Shaping a nanobody against the repressor SdpR

How can a binder grip a surface that mixes nonpolar side chains, prolines and glycines with polar and acidic groups? It has to cover the greasy parts while leaving the polar ones either a partner or access to water. That is the problem posed by this site on SdpR, a transcriptional repressor from Planctomycetia.

The target sequence, possibly one domain of the protein: MKDQAEFQACAERLKALADPERLRILQVLFGGPCTVGEIAERLSEDIVKVSHHLSILRRGKIVLPTRQGRFIQYSIHPEVIPAELPTTDVAKIDFGCCHLDLKLEPRET

The starting nanobody: QLQLVESGGGLVQAGGSMRLSCAASRNIIFIIMGWHRQAPGKQRELVAKIFADYIKYADSVKGRFTISRDNTKNTVYLQMNSLKVEDTAVYYCAALQYYLGQTYWGQGTQVTVSS

Predicted structure:
């Protein structure tokens, strides 16, 4: 049974994704954990801007920071990873109330 | 390739405790680790999962089961307290390596709770 709190949480997560730069960051993170510096380098973006976008994604529980040594690695949050295995060419994000498929860019090929 | 070996299962009386271990063949720090169980005639269900500081439990085990891990030993544990007959199942360790699109399963260990 759906309730108001579930829809509110889902809406907040959708708002966190509604930005072209945050979608680009997600595409990087679906390829594996990365530090802020690694994301900024891959996207050719300012590290301060990337850090800001990561804070938005973290508050939306879309990414999770994990400390490893002196660095913080960002990963896709386990709460939004679906129970079934994703394919490598489609990023699947599950918010409970809704489900998104993002096509992954095959640039590395 | 990631190999998972469960241990610690067996027979226990209702109200008792048991601890399961799952040893992984390599580093698990960026792997979603979990315990699932399958009772006779039922579908396999999630019991608990852990990734970094994130932990989620099935409602049926909250307050009774605790999942933990020791990254230096590449091992995940499931501490099961206040066991009930309905907890009887084969318990499976699972590892989800999301960015490689792969899930690995252990062979399973039987837990039997007698009244």

All structures and outcomes here are computed rather than measured, with effects on binding inferred from models of the complex. Residues are numbered sequentially along each chain, not by an antibody scheme. Every substitution is in the binder, and each mutant is made from and compared with the incumbent, the best design so far.

1. What does Y54K do in CDR2, where the tyrosine lies against target H77, P78 and E79 and hydrogen-bonds to E79? Computed binding goes down sharply, and the mutant cannot be placed reliably on the target. Lysine could in principle pair with the glutamate, but charge apparently cannot replace the broad face of the ring.

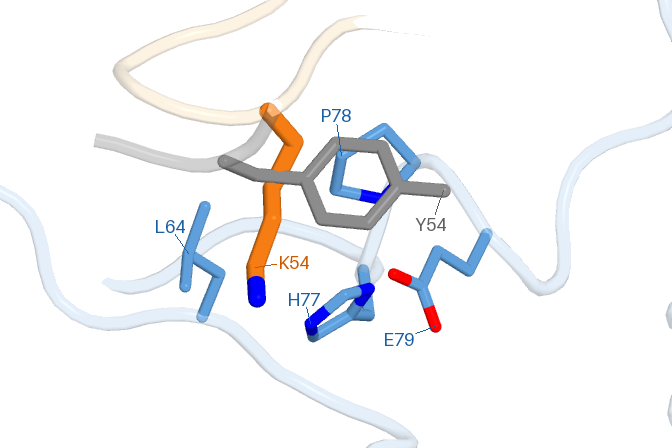
Y54K beside target H77, P78 and E79, with the old side chain gray, the new one orange and target residues blue. Each close-up shows one of several predicted models, with close polar atoms joined by dashes; only those that persist from model to model count as bonds in the text.

2. How do F51W, Y54L and G101F fare together? In CDR2, F51 rests on target L64, S75 and P78 and Y54 on H77 through E79, while G101 in CDR3 grazes target L85 and P86. The mutant ranks far worse. No dependable pose emerges, and although crowding or loss of the tyrosine could be responsible, the three effects cannot be separated.

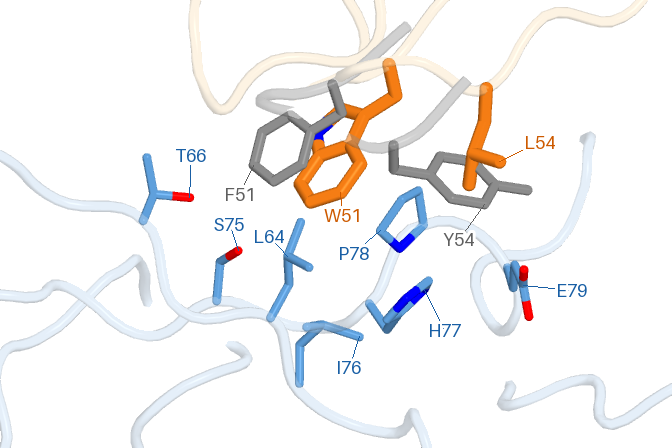
F51W and Y54L with target L64, S75, H77, P78 and E79.

3. What follows from K49W, at a CDR2 lysine that only brushes target P78? The modelled interface deteriorates. The binder's placement becomes uncertain, perhaps because a rigid indole is too bulky for this edge of the site.

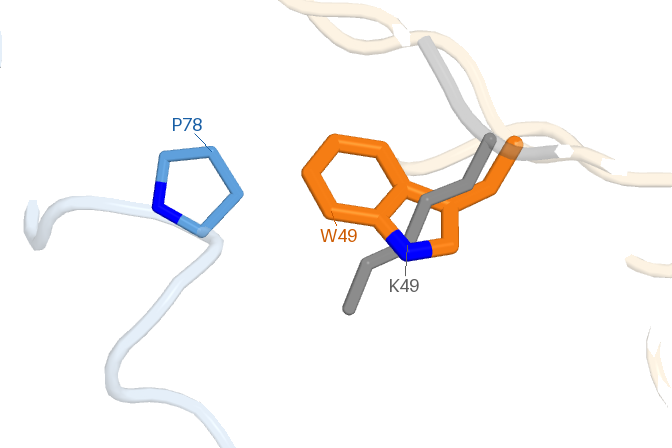
K49W next to target P78.

4. What about Y99W in CDR3, where the tyrosine covers target G31, G32 and P33? Computed binding goes up, and this mutant becomes the incumbent. Tryptophan meets the same residues. Glycines leave the backbone accessible, and the larger ring probably covers that surface more fully.

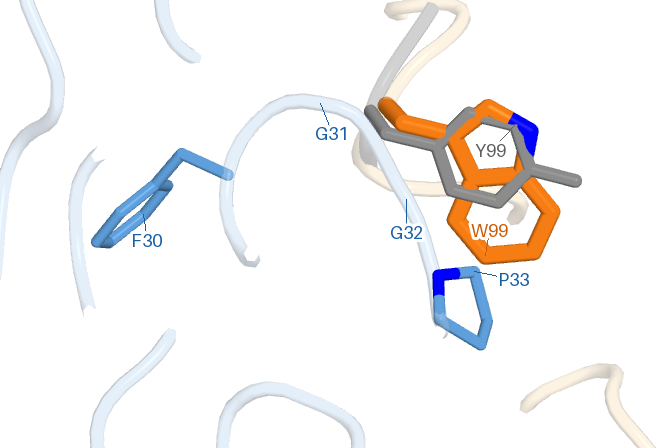
Y99W with target F30, G31, G32 and P33.

5. How does F51R affect the phenylalanine's patch of target L64, S75 and P78? The modelled interface deteriorates badly, leaving no trustworthy arrangement of the chains. A likely cause is the cost of burying a charge against leucine and proline.

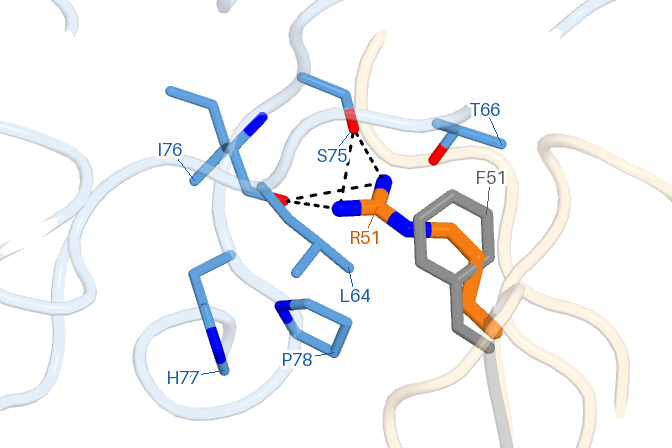
F51R among target L64, S75 and P78.

6. What happens when A52H, Y54K and W99V are combined? A52 in CDR2 touches target T66, Y54 lies along target H77 through E79, and W99 covers target G31 through P33. Computed binding goes down steeply, with no credible pose. Y54K was very damaging alone and may suffice to explain this, so little can be said of the other two.

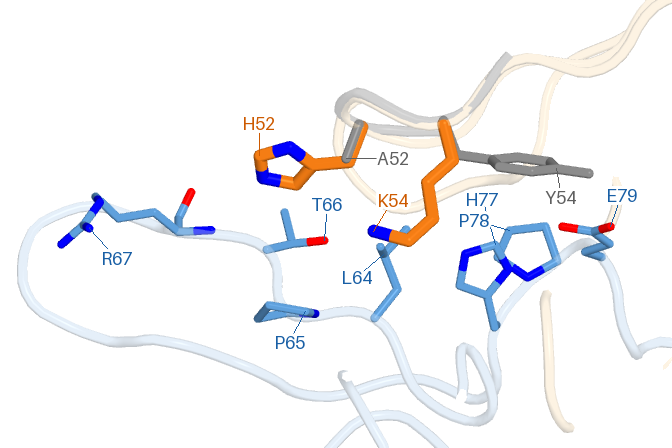
Y54K and A52H, overlaid on the earlier pose, with target T66, H77, P78 and E79.

7. What comes of F30N in CDR1, where the binder's ring sits on target strand residues T66, Q68 and Q73? The ranking is about the same, and the incumbent stays. Asparagine hydrogen-bonds to target Q73, while binder F51 gains contact with target T66. These gains may offset the lost ring packing.

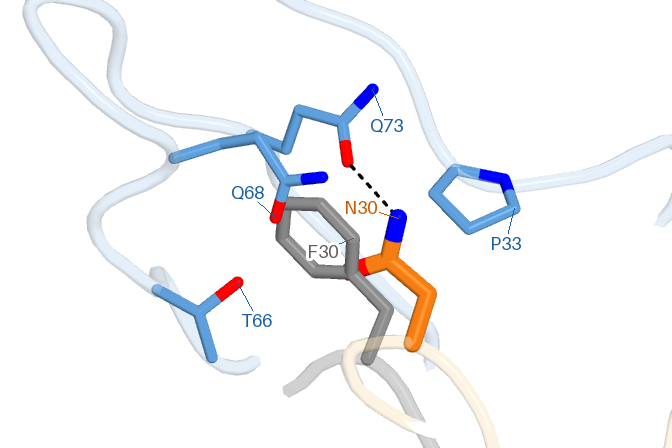
F30N with target P33, T66, Q68 and Q73.

8. And F30Q, which puts a longer amide in place of that ring on target T66, Q68 and Q73? Computed binding is essentially unchanged, so the substitution is not kept. Glutamine hydrogen-bonds to target T66, binder F51 again reaches that threonine, and the backbone of binder W99 hydrogen-bonds to target R107. This polar patch seems to accept an amide about as readily as a ring.

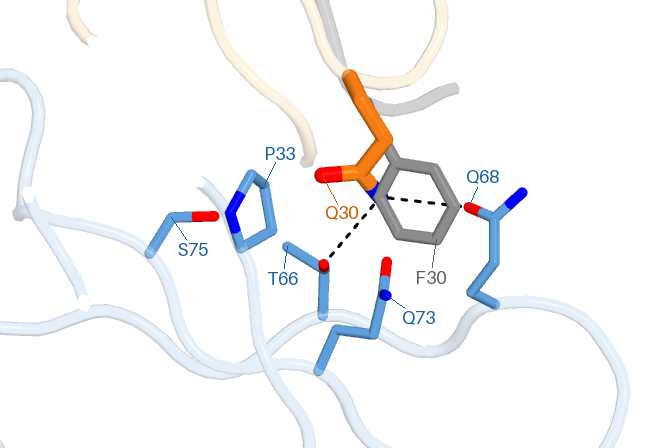
F30Q with target T66, Q68, Q73 and S75.

9. What is the effect of I32E, at a CDR1 isoleucine that leans on target P78? The mutant ranks far worse and has no well-defined placement. Proline offers a carboxylate no hydrogen-bond donor, so the glutamate probably gives up water without compensation.

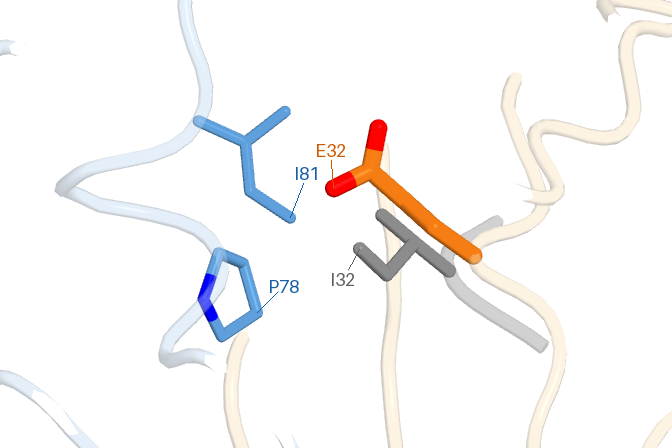
I32E near target P78 and I81.

10. How does CDR3 respond to Y98S? The tyrosine nestles against target F30, I76 and I81 and hydrogen-bonds to the backbone of target L29 and I76. Computed binding goes down a long way, and the pose becomes unreliable. Serine retains a hydroxyl but is presumably too short to reach those backbone groups or fill the nonpolar space.

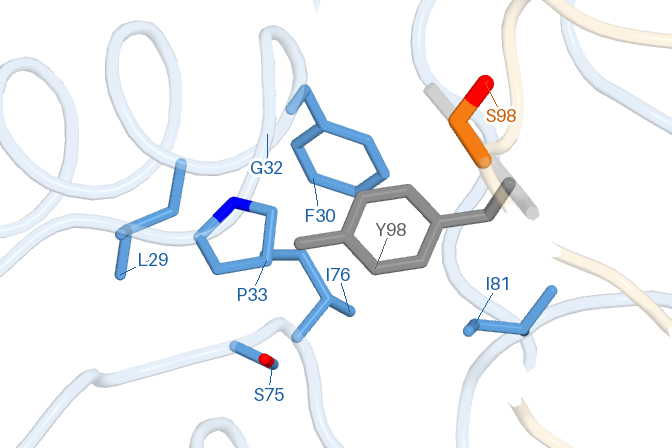
Y98S, overlaid on the earlier pose, with target L29, F30, I76 and I81.

11. What does K49P change, given that the incumbent's lysine hydrogen-bonds to the backbone of target P78? The mutant ranks about level and is not carried forward. Proline makes no lasting contact with the target, which suggests that the lysine's bond contributes little and that tryptophan's trouble here was its bulk.

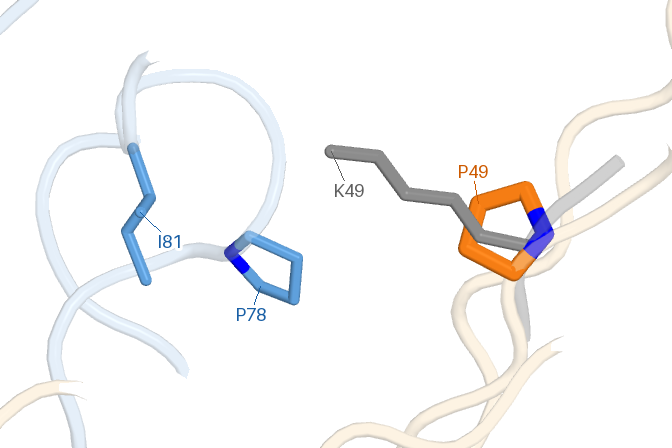
K49P near target P78 and I81.

12. Where does F30L lead, replacing the binder's ring on target T66, Q68 and Q73 with a branched side chain? The modelled interface improves, giving a new incumbent that carries both L30 and W99. Leucine keeps those contacts and also reaches target P33. It may fit between the proline and the strands better than a flat ring or an amide does.

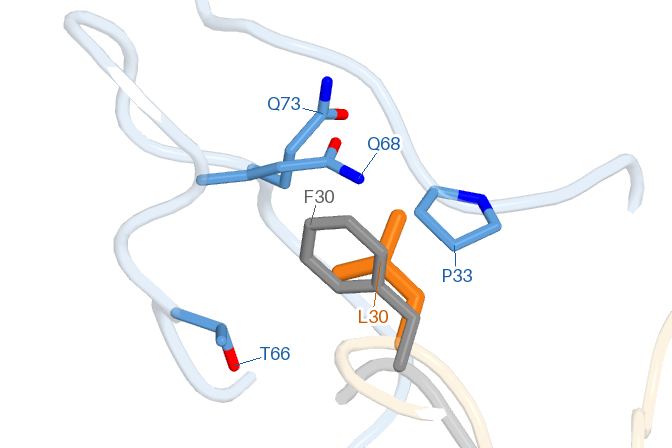
F30L with target P33, T66, Q68 and Q73.

13. What results from Y54T, which exchanges the tyrosine on target H77, P78 and E79 for a small hydroxyl-bearing residue? Computed binding goes down markedly. Threonine merely skims target L64, so a hydroxyl without the ring's reach and area appears insufficient.

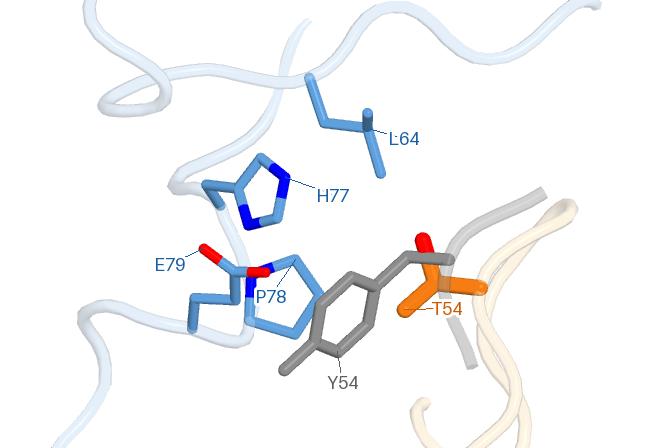
Y54T with target L64, H77, P78 and E79.

14. How do F51Y, W99M and L100Q act in combination? F51 contacts target L64, S75 and P78, W99 covers target G31 through P33, and L100 in CDR3 has no consistent partner. The modelled interface deteriorates severely. The binder shifts: Y51 keeps its neighbours and adds a hydrogen bond to target S75, M99 moves to target F30 and A91, and Q100 grazes target T88. Binder L30 loses target T66 and Q73, and Y98 loses its bond to target L29. Removing the indole may trigger the shift, though no substitution is tested alone.

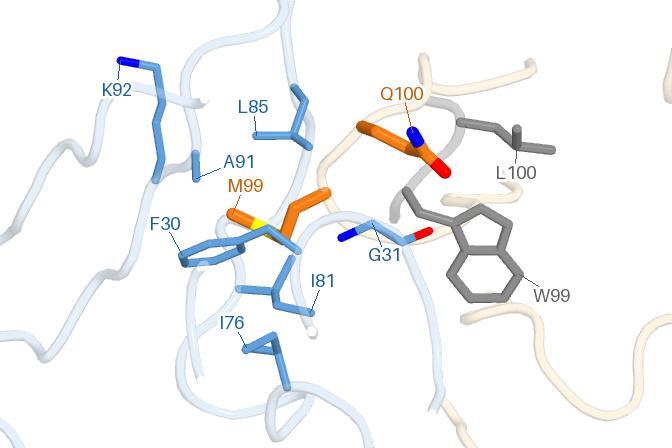
W99M and L100Q with target F30, G31, L85 and A91.

15. What do F51L, G101A and T103R do together? F51 sits on target L64, S75 and P78, while in CDR3, G101 lightly touches target L85 and P86 and T103 brushes L85. The mutant ranks better, and all three substitutions pass into the incumbent. L51 holds target L64 and P78, A101 remains marginal, and R103 hydrogen-bonds to the backbone of target A83. Binder I29 also gains contact with target Q68, and Y54 with target L64. The new bond or the repacking could be responsible, but the credit cannot be divided.

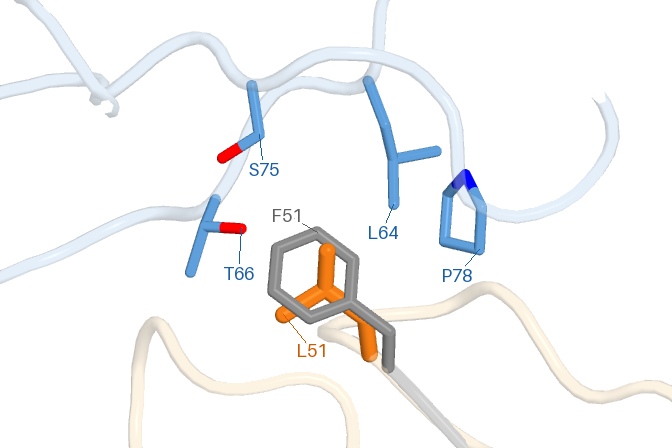
F51L with target L64, T66, S75 and P78.

16. What does A101Y bring to a position that scarcely meets target L85 and P86? Computed binding holds roughly steady, and the alanine stays. The new tyrosine lies on target P86, and binder Y98 picks up target S75. The contacts do not explain why this extra packing brings no gain.

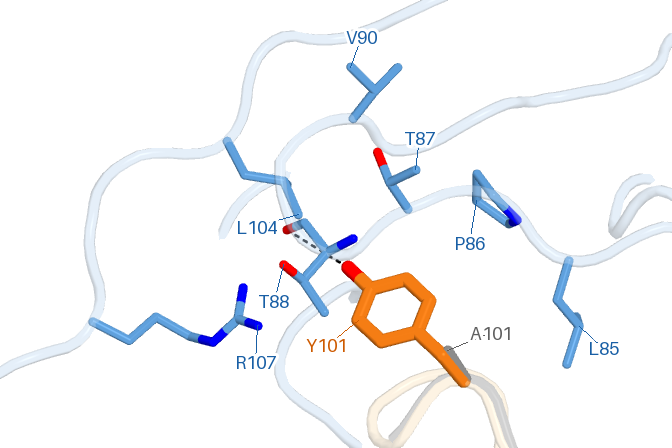
A101Y with target L85, P86, T87 and T88.

17. How does Y54D fare, now that the tyrosine spans target L64, H77, P78 and E79 and hydrogen-bonds to E79? It ranks far worse, with no convincing pose. Repulsion from the glutamate may contribute, but lysine and threonine also did badly, pointing to the missing ring as the shared cause.

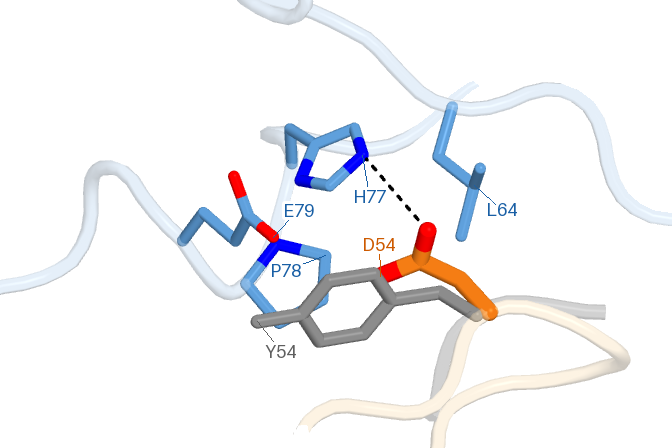
Y54D with target L64, H77, P78 and E79.

18. What follows from Y98G, where the tyrosine meets target F30, I76 and I81 and bonds to the backbone of target L29 and I76? The modelled interface deteriorates greatly. Glycine only skims target F30 and G32. Binder W99 leaves target G31 through P33 to lie against target F30 and form a backbone hydrogen bond with it, while binder L96 reaches target I81. The loop seems to rearrange around the vacancy without making up for it.

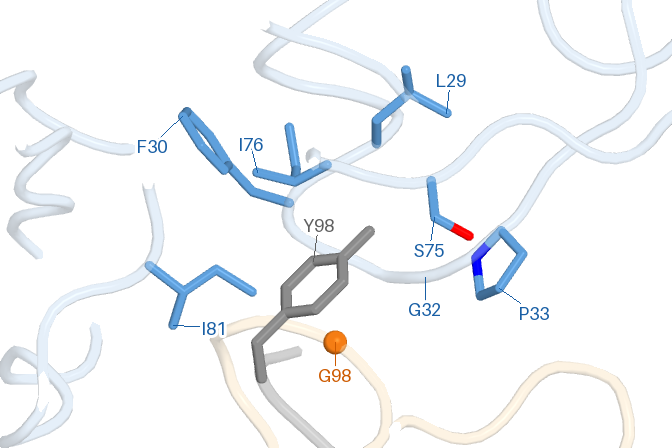
Y98G with target L29, F30, G32, I76 and I81.

The best design overall is mutant 15, which carries F30L, F51L, Y99W, G101A and T103R. It ranks far better than the starting nanobody, and its interface is predicted with confidence.

Its sequence: QLQLVESGGGLVQAGGSMRLSCAASRNIILIIMGWHRQAPGKQRELVAKILADYIKYADSVKGRFTISRDNTKNTVYLQMNSLKVEDTAVYYCAALQYWLAQRYWGQGTQVTVSS

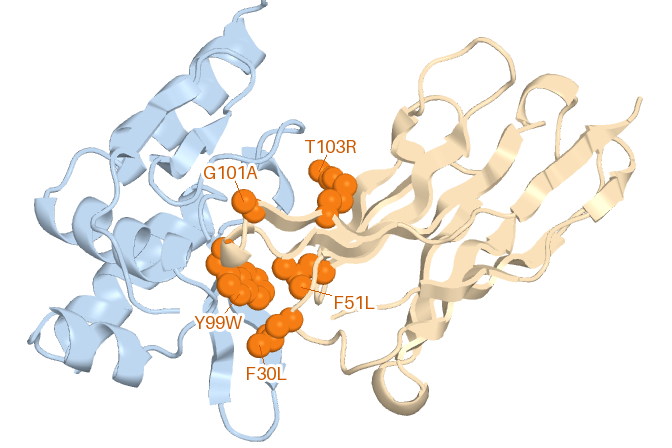
The final complex, with the target pale blue, the binder pale orange and side chains that differ from the start as orange spheres.

What, then, does this target want from a binder? The predictions favor tyrosines at binder positions 54 and 98, the first lying across target H77 through E79 and the second combining nonpolar packing with bonds to the target backbone. They prefer tryptophan at 99 over the target's glycine-rich stretch, and leucine at 30, where amides merely match phenylalanine. Around target P78 they favor nonpolar side chains: isoleucine at binder position 32, and leucine or phenylalanine at 51.

The final model also has a salt bridge from binder K56 to target E79 and a hydrogen bond from binder R103 to target A83, though neither is tested in isolation. Binder positions 49 and 101 appear to contribute less. The predictions argue against charges at 32 or 51, tryptophan at 49, and removing the ring at 54 or 98.